# Reshaping a minibinder for a mitochondrial inner membrane protease subunit

The binder covers an exposed strand edge and the neighbouring loops of a mitochondrial inner membrane protease subunit from Saccharomycetales, a surface mixing greasy side chains with free backbone groups. All structures and outcomes here are computed, and real binding may differ.

Target: MSWLKISSYVVRTVCLVHITHAHFYEFTETRGESMLPTLNSVNDYVHVLKWYKDGRDLSIGDCIVAMKPTDPQCRVCKRITGMEGDLILVDPSQNDDEEAFDTFIKVPKGHVWVTGDNLSHSLDSRTYNSIPMGLIKGKIVAANDFNKPLSTLWGFRYITNNFVDETEG

Starting binder: DFRADRFRVIVEQDGEEREAPIRVQGQPLDDEGRILILITVRPNVEGDDYRLRLLYDGREVPIRNEVEVPQ

This is the structural model for those sequences.
Amino acid sequence: MSWLKISSYVVRTVCLVHITHAHFYEFTETRGESMLPTLNSVNDYVHVLKWYKDGRDLSIGDCIVAMKPTDPQCRVCKRITGMEGDLILVDPSQNDDEEAFDTFIKVPKGHVWVTGDNLSHSLDSRTYNSIPMGLIKGKIVAANDFNKPLSTLWGFRYITNNFVDETEG
Amino acid sequence: DFRADRFRVIVEQDGEEREAPIRVQGQPLDDEGRILILITVRPNVEGDDYRLRLLYDGREVPIRNEVEVPQ
Repeated sequence: MSWLKISSYVVRTVCLVHITHAHFYEFTETRGESMLPTLNSVNDYVHVLKWYKDGRDLSIGDCIVAMKPTDPQCRVCKRITGMEGDLILVDPSQNDDEEAFDTFIKVPKGHVWVTGDNLSHSLDSRTYNSIPMGLIKGKIVAANDFNKPLSTLWGFRYITNNFVDETEG
Repeated sequence: DFRADRFRVIVEQDGEEREAPIRVQGQPLDDEGRILILITVRPNVEGDDYRLRLLYDGREVPIRNEVEVPQ
């Protein structure tokens, strides 16, 4: 009986870990330069809360994992920089008149605007427009850099909202 | 010298003006002092019949495709 009890607890624990990973939480590697310096280009692992799947309870400035809109077999990590109903004024560098912003773009209902923190090296909503909330798989809340030793908690850091207005100094 | 906190957006509707909440994301390009900028505006008016004015440090910055020149 105690051997069977021990085996039952092991099986239950493994099933709980599996269900948690499948439905509530994911810890996964990221690659790419688009979220520098927030996420390193290699060897970063992100802590993803799947509670926020489908855009649930997200706000502007949250980092997310989503399916790539141009290739649904791939995922991307981006920051939400516009919510439904928001207006986006796009970088004038693509304009013949370099001093004028382009037209504003309204984010449709059920969509978000996403950009990488490294604007110069990010393929994001500036190229493929807003994405449907249904592509969102979760919110990134923390990351580890496993090139760092245990003494730094493997480079653990919280991923914070970058959207803070600066006051005049 | 670029400061993100100096941007303001004014929404004009039916002769009324008010300041809209904004978020600014910017990254300097190191080559020639150019800056990539994205401004998110949360309009605080109903409907689509309004105009936006972008201000930097009190000076108006043109928005290319939104406004025809009024006489």

Binder residues 37 to 41, in strand 4, pair with target L87, L89 and D91. Binder strand 5 and the tail after it lie against target F101 and F104, while strand 3 reaches target L119 and F163. Each variant is made from the best design so far, the baseline, and compared with it.

## L52→P

Q: True or false: L52→P would cost the binder some of its binding.

A: False; it is predicted to gain binding. In strand 5, proline rests on target L87 and F104 just as leucine does. Binder V41 now also meets L87, and R64 pairs its backbone with target D102, although Q25 loses hydrogen bonds. The compact, rigid ring may let its neighbours settle closer. This becomes the baseline.

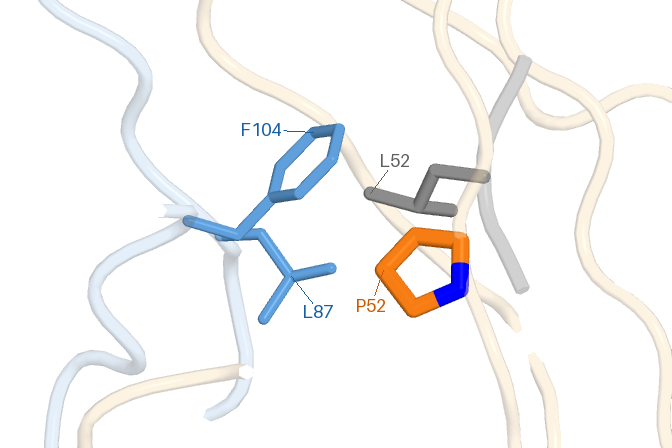
L52→P beside target L87 and F104, with the old side chain gray, the new one orange and target residues blue. Here and below, any dashes link polar atoms that lie close in one sampled model; the text counts only contacts that most of the models share.

## L29→F + L54→K + E66→D

Q: What is the expected outcome of L29→F + L54→K + E66→D?

A: Binding is predicted to diminish. The binder shifts, and loop residue 29 stays peripheral. In strand 5, K54 adds hydrogen bonds to the target backbone but brings a charge against target L89 and F101, plausibly a poor trade for leucine. In the tail, D66 loses the hydrogen bond to target T103.

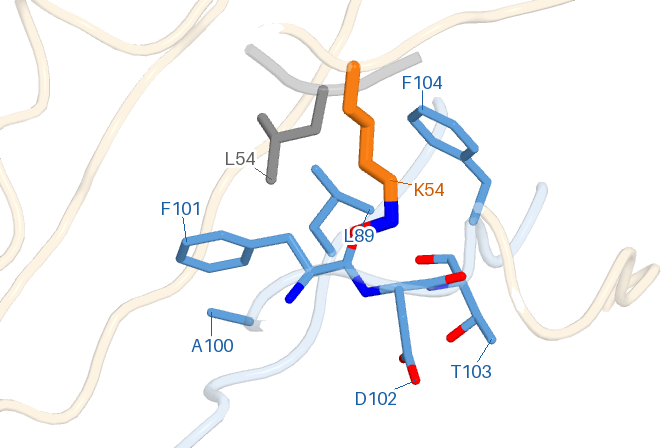
L54→K with target L89, F101, D102 and F104.

## G26→A + I37→V + P70→A

Q: Is this binder improved by G26→A + I37→V + P70→A?

A: It appears so, in the prediction. A26 in strand 3 has no lasting target contact, and V37 keeps isoleucine's backbone pairing with target D91. At 70, packing on target I105 and N129 gives way to a backbone hydrogen bond with target K106. Alanine has the amide hydrogen that proline lacks, which may help, though no change is tested alone. All three are carried forward.

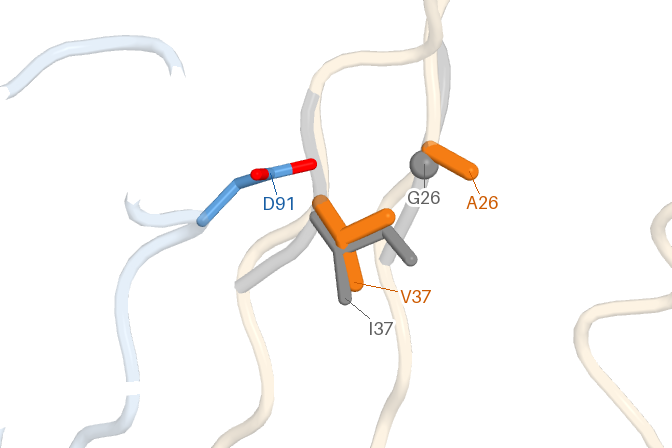
I37→V and G26→A, with target D91.

## I39→K + R42→T + V67→Y

Q: Imagine the baseline with I39→K + R42→T + V67→Y. How would its affinity compare?

A: Much lower predicted affinity. The binder docks differently. Position 39, central to strand 4, abandons its pairing and packing with target L89 for a salt bridge to target D86. T42, now uncharged, loses its own bridge to D86, and Y67 leaves target F104. Disturbing several anchors together probably undoes the original fit.

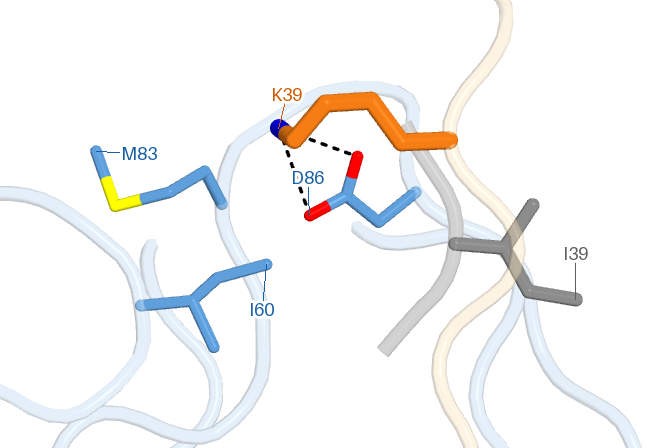
I39→K with target I60, M83 and D86, the old binder overlaid on the new pose.

## Q25→M + P52→F + V61→K

Q: Is Q25→M + P52→F + V61→K harmful or helpful to the complex?

A: Very harmful, as modelled. M25 in strand 3 gains packing on target L119, but K61 gives up valine's hold on target F101. F52 still touches target L87 and F104, while binder V41 and L54 lose contact with target L87 and L89, respectively. The large ring may be crowding that patch.

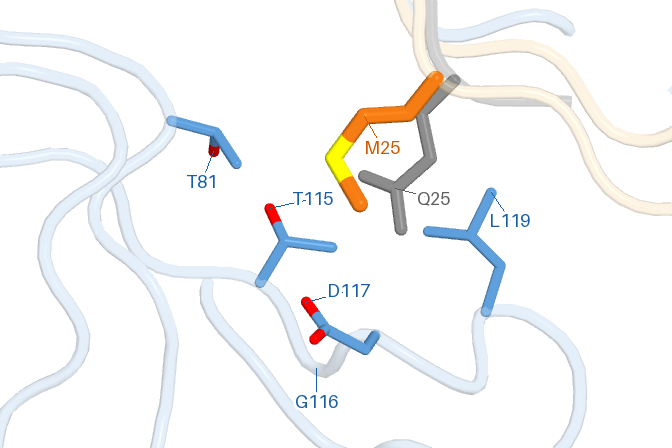
Q25→M with target T81, T115 and L119.

## V61→I + A70→I

Q: True or false: V61→I + A70→I would weaken predicted binding.

A: True, some binding is predicted to be lost. Binder I61 covers target F101 as valine does. I70 packs on target I105 and N129 but drops the backbone bond to target K106, suggesting that extra greasy contact is poor compensation here.

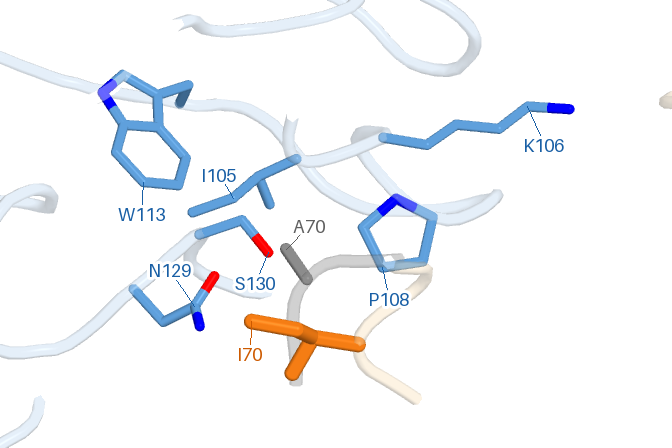
A70→I with target I105, K106 and N129.

## R53→Q + L54→P + E68→R

Q: What should we expect from R53→Q + L54→P + E68→R?

A: Much diminished binding, as modelled. No reliable placement emerges, so the new contacts are unknown. In the baseline, R53 only grazes the target, L54 covers target L89 and F101, and E68 pairs its backbone with target F104 and K106. A second proline could distort strand 5, but that is conjecture.

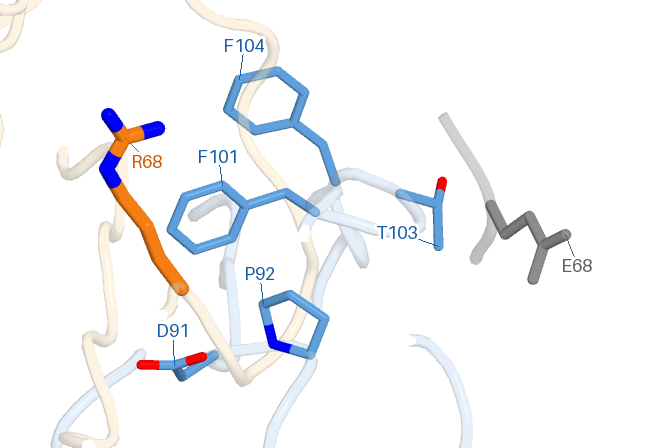
E68→R overlaid on the baseline pose, with target D91, F101, T103 and F104.

## E66→L + E68→Y

Q: Does E66→L + E68→Y improve this binder?

A: It appears not; predicted binding worsens sharply, and the binder's position is uncertain. Both glutamates belong to the stretch that follows the target backbone from T103 to K106. Greasier replacements may suit this tail poorly, although backbone contacts alone cannot explain why.

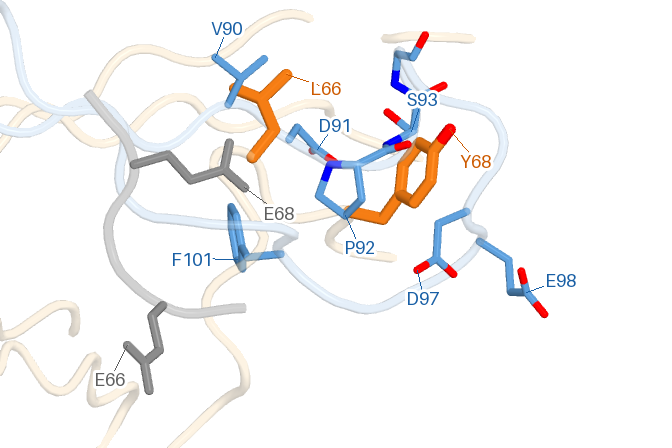
E68→Y and E66→L overlaid on the baseline pose, with target D91, E98 and F101.

## R64→Y + E68→Y

Q: Suppose the baseline carries R64→Y + E68→Y. How would its affinity compare?

A: Far lower, by prediction, again without a dependable arrangement. Baseline R64 pairs with the backbone of target F101 and D102, in an acidic loop that plausibly suits arginine. Tyrosine at 68 is common to this variant and the previous one, making it suspect, but it never appears alone.

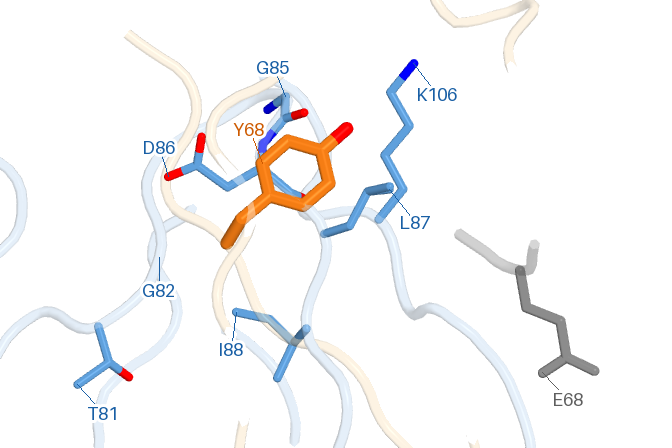
E68→Y overlaid on the baseline pose, with target D86, L87 and K106.

## P52→I + E66→N + A70→W

Q: Does P52→I + E66→N + A70→W harm or help the complex?

A: It is predicted to do considerable harm. The binder moves, I52 keeps target L87 but loses F104, and N66 lets go of target T103. W70 spreads over target L87, F104 and K106 without alanine's backbone bond. Its bulk may pull the tail out of alignment.

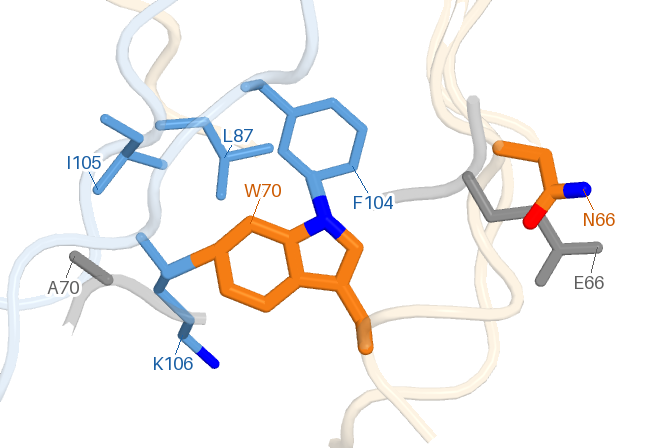
A70→W and E66→N with target L87, F104 and K106, the old binder overlaid on the new pose.

## L29→H + A70→T

Q: True or false: L29→H + A70→T would cost some binding.

A: True, binding is expected to fall. H29, like leucine, merely brushes target S120. T70 keeps the backbone bond to target K106, adds another hydrogen bond there and packs on target I105 and N129, while binder V69 loses target P108. The contacts do not clearly explain the decline, and keeping the K106 bond evidently is not enough.

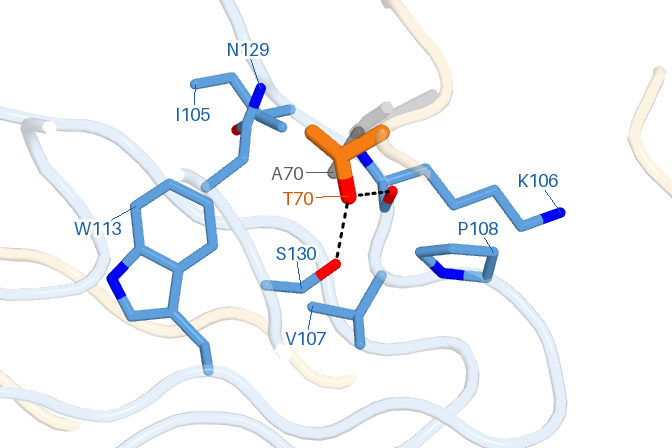
A70→T with target I105, K106, P108 and N129.

## Q27→N + V37→P + P52→L

Q: What is the likely outcome of Q27→N + V37→P + P52→L?

A: Binding is predicted to be weaker, in a different docking arrangement. The shorter N27 leaves glutamine's hydrogen bonds around target N118 to S120 and meets target F163. P37 loses the strand pairing with target D91, as might be expected without an amide hydrogen. L52 retains target L87 but exchanges F104 for K106.

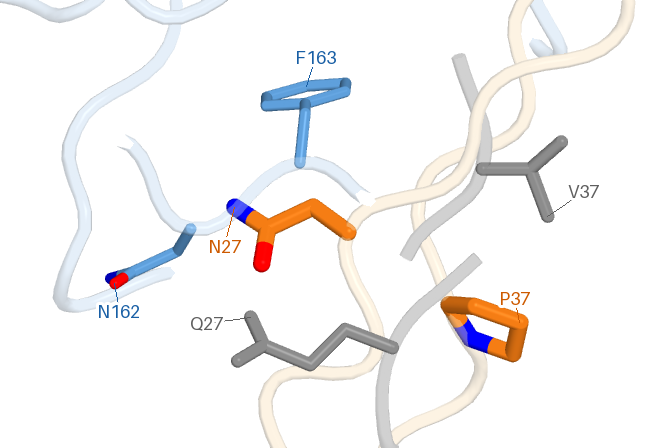
Q27→N and V37→P with target N162 and F163, the old binder overlaid on the new pose.

## R23→F + E68→K

Q: Is the binder improved by R23→F + E68→K?

A: The prediction suggests so. In strand 3, F23 trades arginine's hydrogen bond to target N162 for packing on target I60 and T167, while keeping F163. An aromatic ring plausibly suits this largely nonpolar corner. K68 preserves glutamate's contacts with target T103, F104 and K106, so the pairing tolerates either charge. The credit cannot be divided, and both changes enter the baseline.

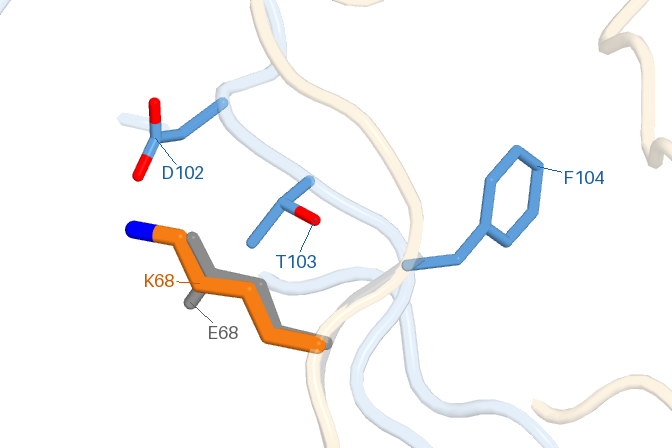
E68→K with target D102, T103 and F104.

## L38→N + Q71→N

Q: Imagine a version differing only by L38→N + Q71→N. How would its affinity compare?

A: Comparable predicted affinity. In strand 4, N38 exchanges packing on target T115 and R126 for a hydrogen bond to target D91's backbone, and binder V41 loses target L87. The terminal N71 gains hydrogen bonds to target N129 and S130. Gains and losses may cancel, and the baseline stays.

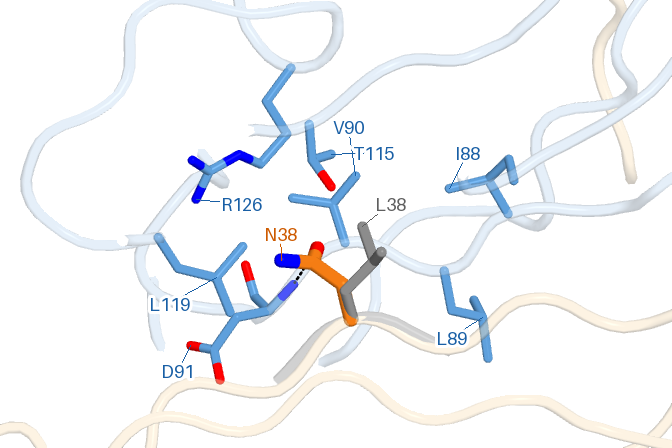
L38→N with target D91, T115 and R126.

## P52→F + I63→V

Q: Is P52→F + I63→V harmful or helpful?

A: Strongly harmful, as computed. Binder I63 spans target L89, F101, T103 and F104, whereas the shorter valine reaches only F101. F52 keeps proline's partners, but binder V41 and L54 again lose target L87 and L89. Too much bulk at one position and too little at the other may loosen the same patch.

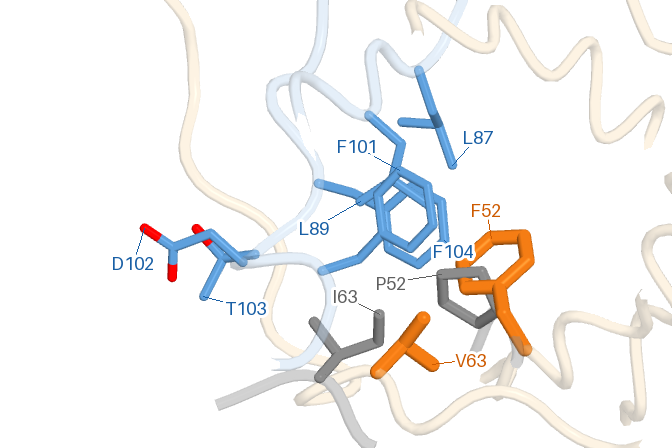
I63→V and P52→F with target L87, L89, F101 and F104.

## P52→L + A70→V

Q: True or false: P52→L + A70→V would reduce predicted binding.

A: True, a loss is predicted. L52 touches target L87 and F104, but its neighbours V41 and L54 lose packing, as they do with phenylalanine. V70 meets target N129 and forfeits the backbone bond to target K106, much like isoleucine.

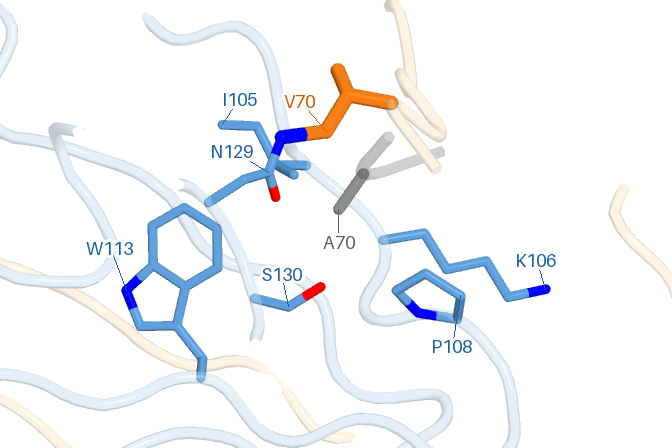
A70→V with target I105, K106 and N129.

## P52→V

Q: What is the expected outcome of P52→V?

A: A drop in predicted binding. Valine hardly reaches target L87 and misses F104. Binder V41 loses L87, I63 loses target T103, and R64 loses its backbone bond to target D102. Since this change stands alone, smallness seems insufficient: proline's ring shape or backbone constraint probably matters.

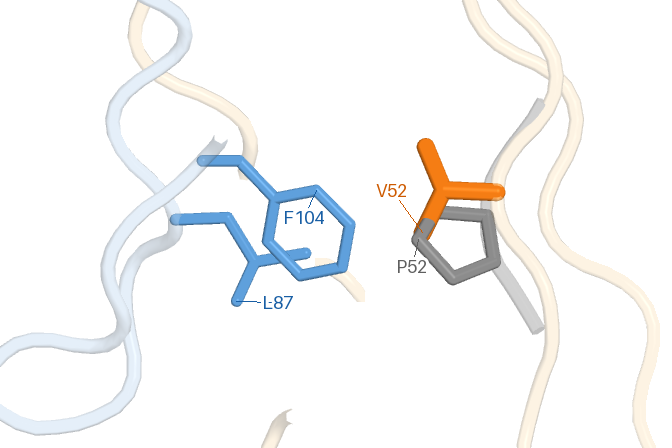
P52→V with target L87 and F104.

## What this target wants from a binder

The best design carries R23→F + G26→A + I37→V + L52→P + E68→K + P70→A. It is predicted to bind far better than the start, with a confidently modelled interface.

Final binder: DFRADRFRVIVEQDGEEREAPIFVQAQPLDDEGRILVLITVRPNVEGDDYRPRLLYDGREVPIRNEVKVAQ

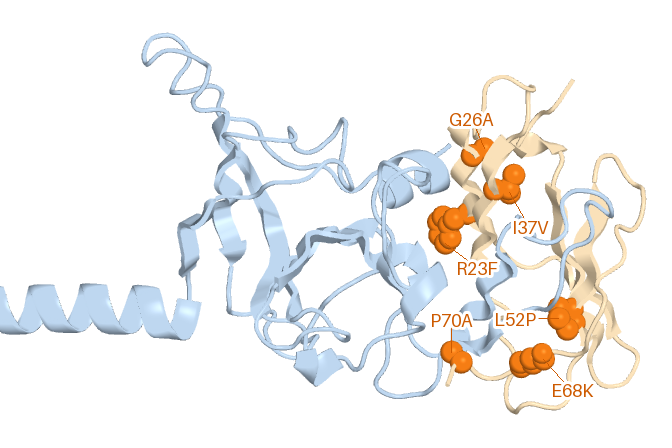
The final complex, target pale blue and binder pale orange, with side chains that differ from the start as orange spheres.

The predictions favor two runs of backbone pairing: binder V37, I39 and V41 along target D91, L89 and L87, and the binder's tail, from R64 to A70, along target F101 to K106. Between them, nonpolar binder residues I39, P52, L54, V61 and I63 cover target L87, L89, F101 and F104. Proline at 52 has the clearest support, being the only adopted change tested alone.

Around this core, the favored design has an aromatic residue at 23 against target F163, glutamine at 27 bonding to target N118 and S120, and arginine at 42 opposite target D86. It keeps a long, charged side chain at 68 and a small alanine at 70.

The predictions discourage replacing P52 and, less certainly because these changes come in combinations, lysine at 39, 54 or 61, proline at 37 or 54, a shorter residue at 63, substitutions for E66, tyrosine or arginine at 68, and anything larger than alanine at 70. Added contacts at one residue are often outweighed when the surrounding packing and backbone pairing suffer.